# Mutations in a nanobody designed against AdaA

A glutamine on a helix of AdaA, a bifunctional transcriptional activator and DNA repair enzyme, lay amid the largely nonpolar side chains of the site studied here. The binder was a 118-residue nanobody (VHH). All structures and binding effects described here were model predictions, and experiments might give different results.

Target sequence: MHNEGVTLTNEHWQAIIHNDPSYDSKFFYAVKSTGIFCRPSCKSRIPNKNNVRIFHHAEQALNENFRPCKRCKPNGLTLPNEEWVEQIKEYIEKHFDELLTLDILAEMCHGSPFHLQRTFKKMTGISPIEYIQQFRIVKAAEHLLHSNQPIKEISTAVGIENPEYFATLFKKKTGFTPTEYRKKNEMKEGYNNEFLQK

Starting nanobody sequence: QVQLVEYGGGSVQAGGYLRLSCVASGSLIIFLRVGWYRQAPGKERELVASIILEAITDYADSVKGRFTISRDNAKNTVYLQMNSLKPEDTAVYYCAAGLEGGSPPDYWGQGTQVTVSS

In silico complex, binder last:
């Protein structure tokens, strides 16, 4: 990781929080948590000050693997759809156990909910919400196989507050209730070890 | 769109082995069911092996004990280890992936030829 940024000053910060277009020719800011850089006038959600890096040239931000915001287009380019979708997938995979909505994802990637949904589905074949569901089910299955956690606790651990909904979704997606899934693995493991290895 | 590409097909003598791999262009992890199917000339396509999530496997009776399916979600790859190959295993082998474990596959590969000589 290169460190080509400059120290964040109060003048930079005031320009960012006030969306000041008079600074659009002076500097760019990058947000470490999203990996996106913007013009000061960008109307996106104001970042946490501690996550902000300052660059005088777009190329410097690009060299440190920050990507240009699609809303404000700080270097006259937009992020290719493939890279944009990968950022959204990575965000989902890191935050699947938290509240995730289409609006939250759109804000993170500096885009509109409608554009996000259409683009993500075009590139991946499923909606962002369905992607979240699939990933949560996969993580729940890992808990079911590798722990004795109660079903209710697994539901919460994967970001699904309602255990009844969790059980219904798990059965819809996998063909088994959570209890059946855990039981089939235990039964197969014990049977195989005892019968096949003797 | 999601693409599946098979590798590792070829010709072997009876009693030999092959390992097929299938690479997904997207995130394999969201496909809860992945599997291998085969089609011999003049026959219908049949299931060879499938796996749901990490553990629930299903094998055709004709390949049990000889073939092993596995998946590596980090590499977006599905494998089929084929041991003790027989002439009747000769077929085009297809990788398949489904979003739901209880449903037919949503995506199919182009297929790779496996030929087992007497």
């Amino acid at each position: 990781m290169h460190n080509e940024g400059v120290t964040l000053t109060n003048e930079h910060w005031q320009a960012i929080i006030h969306n000041d277009p008079s600074y659009d020719s002076k500097f760019f800011y990058a947000v470490k948590s999203t990996g996106i850089f913007c013009r000061p006038s960008c109307k996106s959600r104001i970042p946490n000050k501690n996550n902000v890096r300052i660059f005088h040239h777009a190329e410097q931000a690009l060299n440190e693997n920050f990507r240009p915001c699609k809303r404000c287009k700080p270097n006259g380019l937009t992020l290719p759809n493939e890279e944009w979708v990968e950022q959204i997938k990575e965000y989902i995979e890191k935050h699947f156990d938290e509240l995730l909505t289409l609006d939250i994802l759109a804000e993170m990637c500096h885009g509109s909910p409608f554009h996000l949904q259409r683009t993500f589905k075009k590139m991946t074949g499923i909606s962002p919400i369905e992607y979240i569901q699939q990933f949560r089910i996969v993580k729940a299955a890992e808990h079911l196989l590798h722990s004795n956690q109660p079903i209710k606790e697994i539901s919460t651990a994967v970001g699904i507050e309602n255990p009844e909904y969790f059980a219904t979704l798990f059965k819809k997606k996998t063909g088994f209730t959570p209890t059946e899934y855990r039981k089939k693995n235990e039964m197969k493991e014990g049977y195989n070890n005892e019968f096949l290895q003797k | 769109q999601v693409q599946l590409v098979e590798y590792g097909g070829g010709s072997v003598q009876a009693g030999g082995y092959l390992r097929l791999s299938c690479v997904a262009s997207g995130s394999l992890i969201i496909f809860l069911r992945v599997g291998w199917y085969r089609q011999a000339p003049g026959k219908e396509r049949e299931l060879v092996a499938s796996i749901i999530l990490e553990a629930i496997t299903d094998y055709a009776d004709s390949v049990k004990g000889r073939f092993t399916i596995s998946r590596d979600n980090a590499k977006n790859t599905v494998y089929l280890q084929m041991n003790s190959l027989k002439p009747e295993d000769t077929a085009v082998y297809y990788c398949a992936a489904g979003l739901e474990g209880g449903s037919p596959p949503d995506y199919w590969g182009q297929g790779t030829q496996v030929t087992v000589s007497s």

Residues were numbered sequentially along each chain, without an antibody numbering scheme. That glutamine, target Gln134, formed hydrogen bonds with the backbones of binder Ile30 in CDR1 and Leu99 in CDR3. In CDR2, binder Leu53 rested against target Val138, Ala141 and Tyr181, and binder Ile56 against target Phe176, Tyr181 and Lys184. Each design was made from, and compared with, the parent sequence, meaning the best one up to that point.

## Leu99 to Phe

The binder bearing Leu99 to Phe, in CDR3, was predicted to engage the target more tightly than the starting sequence did. Leucine had packed against target Ile126. Phenylalanine kept that contact and the backbone hydrogen bond to Gln134, and also covered target Gly125, while binder Ala55 gained a contact with target Leu145. Glycine leaves the main chain exposed, which probably suited a flat aromatic ring. This design became the parent sequence.

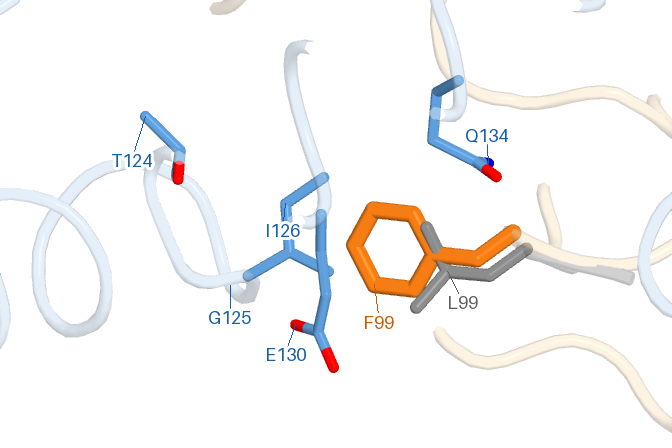
Leu99 to Phe beside target Gly125, Ile126 and Gln134, with the old side chain in gray, the new one in orange and target residues in blue. The close-ups each come from a single predicted structure, whose polar contacts are dashed; the text counts only contacts that most of the models share.

## Ile30 to Asp and Tyr107 to Leu

The variant combining Ile30 to Asp in CDR1 with Tyr107 to Leu in CDR3 was expected to bind far more weakly than the parent sequence. Ile30 had nestled among target Ile126, Tyr131 and Gln134, whereas Tyr107 only grazed target Thr124 and Gly125. No reliable binding position was found for the variant. Burying a carboxylate in nonpolar surroundings would be costly, but the two mutations were not separated here.

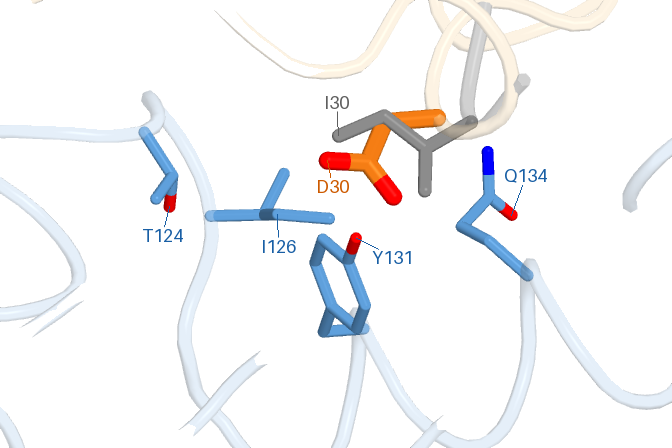
Ile30 to Asp near target Ile126, Tyr131 and Gln134, with the variant superimposed on the parent pose.

## Gly26 to Asn and Gly101 to Arg

Together, Gly26 to Asn in CDR1 and Gly101 to Arg in CDR3 greatly weakened predicted binding. Gly26 had made no persistent target contact, but Gly101 had formed a main-chain hydrogen bond with the backbone of target Lys173. The variant could not be placed with confidence. Either loop might have needed the conformational freedom of glycine, and this design alone could not show which.

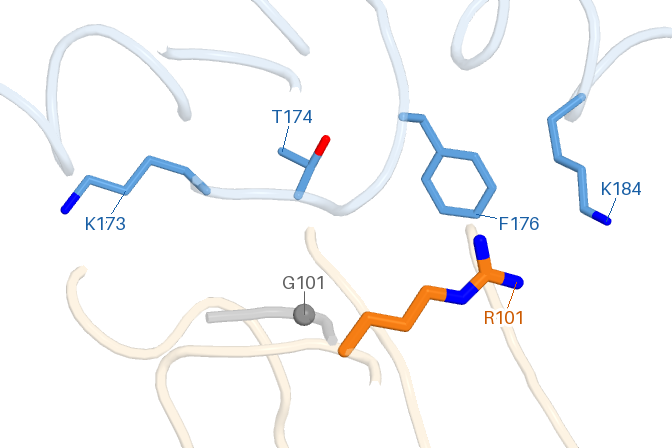
Gly101 to Arg near target Lys173, Thr174 and Phe176, with the variant superimposed on the parent pose.

## Ile30 to Arg

The Ile30 to Arg variant was built from the parent sequence and was computed to be much the weaker binder. The snug contacts of isoleucine with target Ile126, Tyr131 and Gln134 gave way to an uncertain complex. A long, charged side chain presumably matched neither the shape nor the chemistry of this recess.

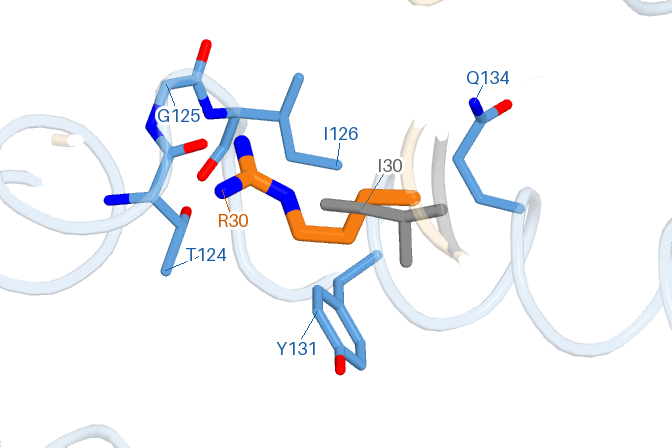
Ile30 to Arg near target Ile126, Tyr131 and Gln134, with the variant superimposed on the parent pose.

## Leu32 to Tyr

With Leu32 to Tyr in CDR1, the modelled binder held the target far less tightly than the parent sequence did. Leucine had leaned on target Lys173. Tyrosine additionally reached target Gln134, Ile137, Val138 and Thr174, and hydrogen-bonded to both the backbone and side chain of Gln134.

Elsewhere, binder Leu53 lost its packing on target Val138 and Ala141, and binder Glu54 no longer lay near the like-charged target Glu142. The larger ring may have wedged CDR2 away from the helix, at a cost that neither the new contacts nor the eased repulsion repaid.

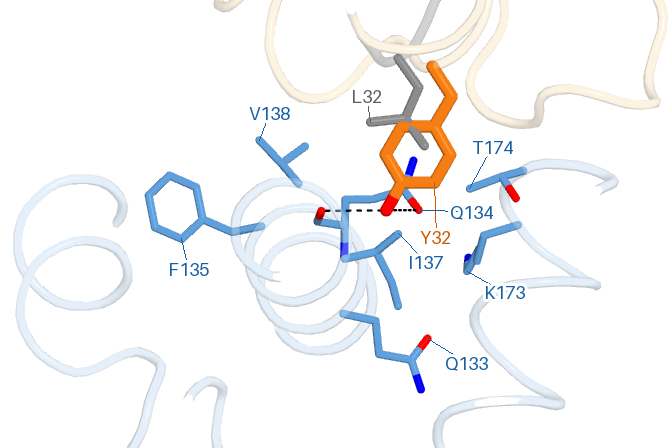
Leu32 to Tyr among target Gln134, Ile137, Val138, Lys173 and Thr174.

## Ile29 to Leu and Phe99 to Lys

Much weaker binding was predicted for the variant carrying Ile29 to Leu in CDR1 and Phe99 to Lys in CDR3. In the parent sequence, Ile29 had touched target Val138 and Phe99 had covered target Gly125 and Ile126. The variant had no dependable docked arrangement. Exchanging a ring for a flexible, charged chain was a plausible cause, although the altered branching at position 29 could also have contributed.

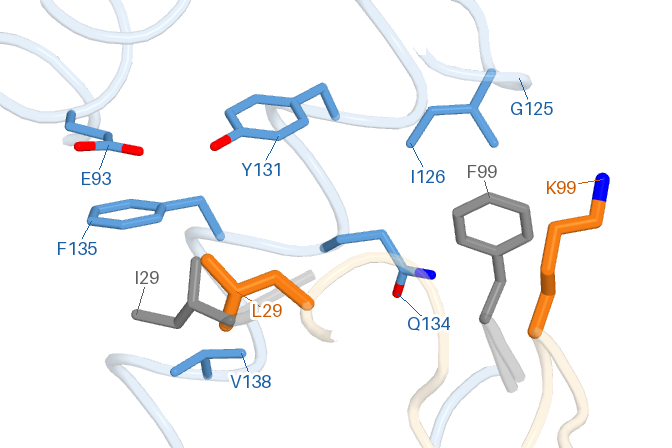
Phe99 to Lys and Ile29 to Leu near target Gly125, Ile126, Gln134 and Val138.

## Thr57 to Asp

The CDR2 mutation Thr57 to Asp weakened binding in the prediction. Threonine had no lasting target contact, and aspartate only brushed target Phe176. Neighboring binder residues changed partners: Ile52 gained target Thr174, Glu54 gained Leu145, Ala55 moved from Leu145 to Tyr181, and Ile56 lost Tyr181. The short, charged side chain may have unsettled the loop, but this mixture of gains and losses gave no clear explanation.

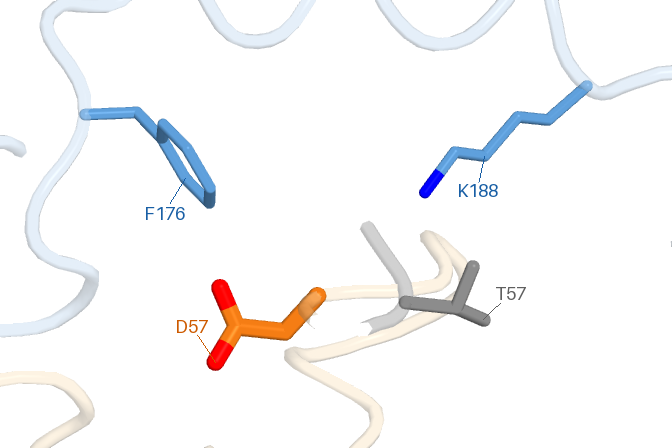
Thr57 to Asp near target Phe176 and Lys188, with the parent binder superimposed on the new pose.

## Thr57 to Gln

Introduced into the same parent sequence, Thr57 to Gln gave a binder predicted to be neither appreciably stronger nor weaker. Where threonine had stood clear of the target, glutamine made marginal contact with target Lys188 and Asn192. This peripheral position apparently tolerated a neutral polar side chain without benefiting from it. The parent sequence was retained.

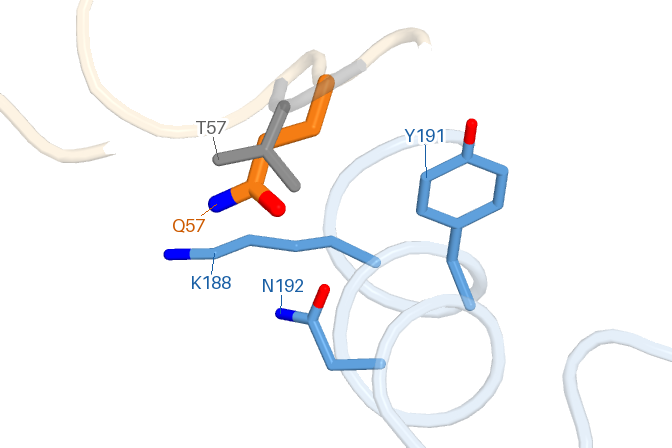
Thr57 to Gln near target Lys188, Tyr191 and Asn192.

## Tyr107 to Phe

The binder bearing Tyr107 to Phe, in CDR3, was expected to engage the target less tightly than the parent sequence did. Removing the hydroxyl ended the light contact with target Thr124 and Gly125. Tyrosine may have suited this partly exposed edge better, though so faint a contact did not fully account for the result.

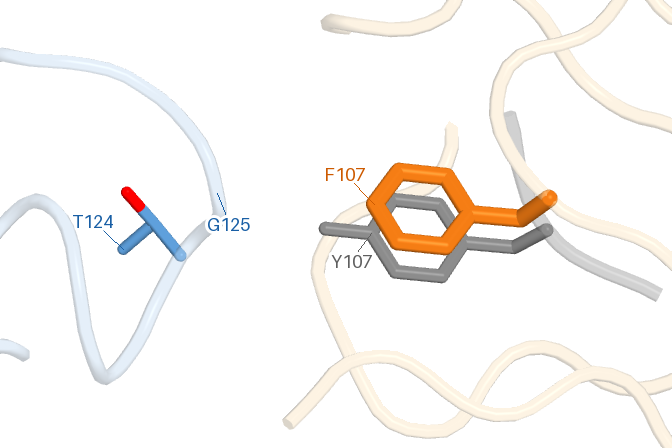
Tyr107 to Phe beside target Thr124 and Gly125.

## Gly101 to Tyr

The Gly101 to Tyr variant was computed to show far weaker binding than the parent sequence. Tyrosine preserved the main-chain hydrogen bond with target Lys173 and added packing on target Thr174 and Gly175, but the binder shifted on the target. Making room for a side chain here probably compromised the fit of the wider interface.

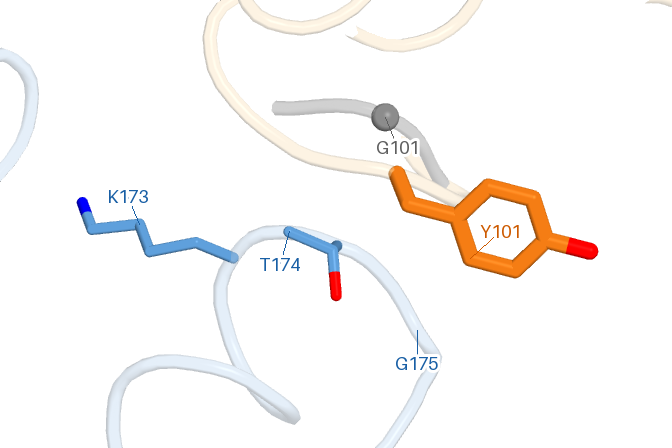
Gly101 to Tyr beside target Lys173, Thr174 and Gly175.

## Gly101 to Leu

Gly101 to Leu in CDR3 sharply reduced predicted binding. Whereas glycine had paired with the backbone of target Lys173, the leucine variant yielded no trustworthy pose. Charged, aromatic and aliphatic replacements had now all fared poorly, arginine alongside a second mutation. This suggested that the loop needed the small size or backbone flexibility of glycine.

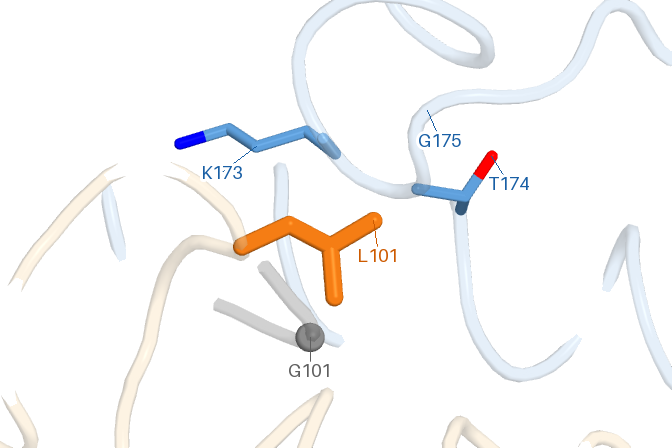
Gly101 to Leu near target Lys173, Thr174 and Gly175, with the variant superimposed on the parent pose.

## Ile30 to Leu

Made from the parent sequence, the Ile30 to Leu variant was by far the weaker binder in the model. Leucine kept the backbone hydrogen bond to target Gln134 and the packing on Tyr131 and Gln134, but traded Ile126 for Phe135. Binder Ala55 also lost target Leu145. Since leucine and isoleucine are hydrophobic isomers, the recess appeared to select for shape, with the β-branched isoleucine better placed to reach Ile126.

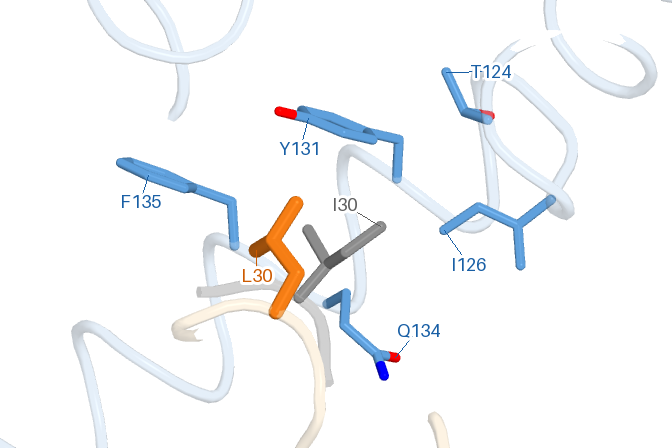
Ile30 to Leu among target Ile126, Tyr131, Gln134 and Phe135.

## Ile30 to Leu and Phe99 to Leu

The binder bearing both Ile30 to Leu and Phe99 to Leu was predicted to engage the target much less tightly than the parent sequence did. Both backbones remained hydrogen-bonded to target Gln134. However, Leu30 packed only on target Tyr131, and Leu99 lacked the ring's contacts with target Gly125 and Ile126, so neither residue covered Ile126. Restoring the original residue at position 99 thus did not rescue Leu30, and the hydrogen bonds seemed insufficient without the surrounding packing.

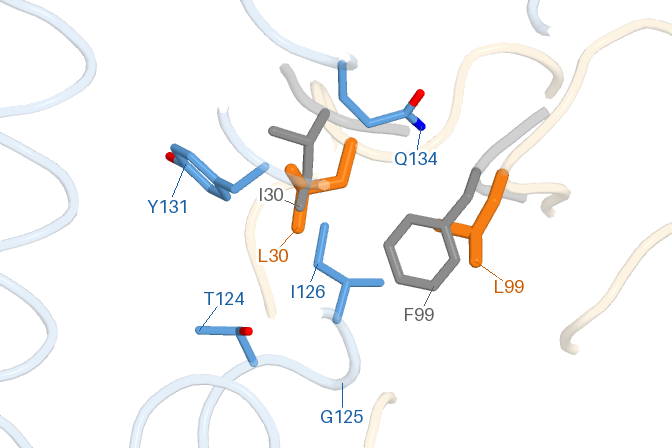
Ile30 to Leu and Phe99 to Leu near target Gly125, Ile126, Tyr131 and Gln134.

## Ile52 to Arg

The Ile52 to Arg variant, altered in CDR2, was expected to show far weaker binding than the parent sequence. Isoleucine had lain at the fringe of target Thr174, Phe176 and Tyr181. Arginine instead packed on target Val138, with the binder docked differently. Despite its light contacts, the compact isoleucine may have helped seat CDR2 in a way that a long, charged residue could not.

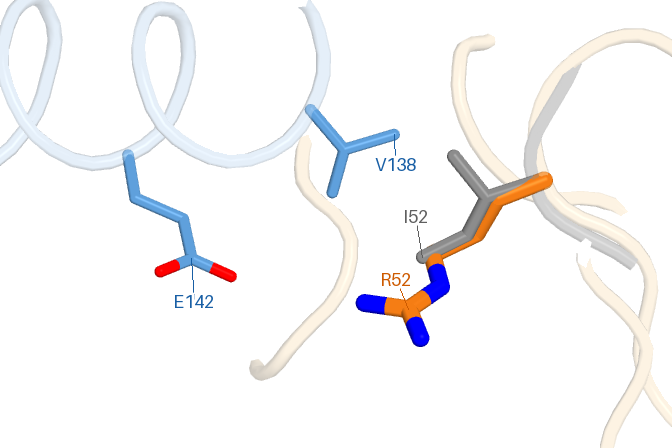
Ile52 to Arg near target Val138 and Glu142, with the parent binder superimposed on the new pose.

## Gly26 to Gln and Ser27 to Gly

The paired CDR1 mutations Gly26 to Gln and Ser27 to Gly strengthened predicted binding. Previously, Ser27 had hydrogen-bonded to target Lys89, while Gly26 had no stable partner. Now Gln26 bonded to Lys89 through both backbone and side chain and packed on target Met123, while Gly27 made no sustained contact. Binder Glu100 also gained a salt bridge with target Lys172.

Glycine at position 27 may have let the loop turn so that glutamine could reach the lysine, but neither mutation was tested alone. Both were carried forward.

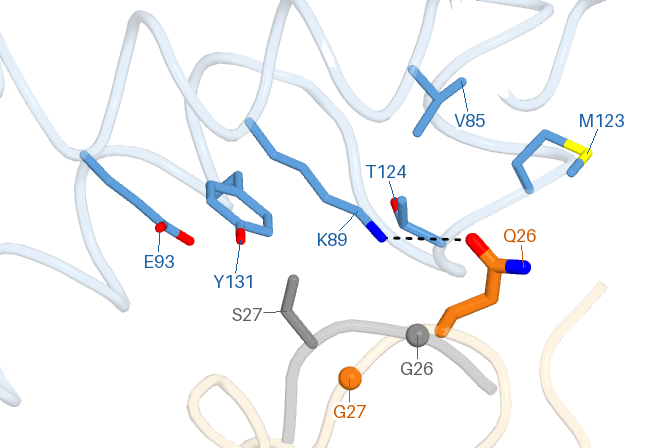
Gly26 to Gln and Ser27 to Gly near target Val85, Lys89 and Met123.

## The final design and the preferences of the site

The best design combined Gly26 to Gln, Ser27 to Gly and Leu99 to Phe. It had a confidently modelled interface and was predicted to bind far better than the starting sequence.

Final nanobody sequence: QVQLVEYGGGSVQAGGYLRLSCVASQGLIIFLRVGWYRQAPGKERELVASIILEAITDYADSVKGRFTISRDNAKNTVYLQMNSLKPEDTAVYYCAAGFEGGSPPDYWGQGTQVTVSS

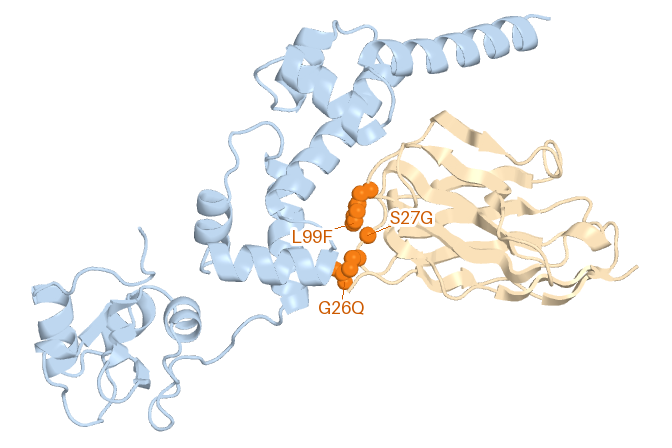
The final complex, with the target in pale blue, the binder in pale orange and side chains differing from the start as orange spheres.

The predictions favored close nonpolar packing around target Ile126, Tyr131 and Gln134, with isoleucine specifically at binder position 30 and phenylalanine at 99, both bonded to Gln134 through their backbones. Aliphatic residues carried the adjoining surface: binder Ile29 and Leu53 on target Val138, Leu32 on Lys173, and Ile56 on Phe176 and Tyr181. Glycine was preferred at binder position 101, isoleucine at 52 and tyrosine at 107. At the rim, the best design met target Lys89 with Gln26, accompanied by Gly27, and target Lys172 with Glu100.

The predictions argued against charge or altered branching at binder position 30, an aromatic ring at 32, arginine at 52, aspartate at 57 and bulk at 101. Extra local contacts were not favored when they came with displacement of the rest of the binder.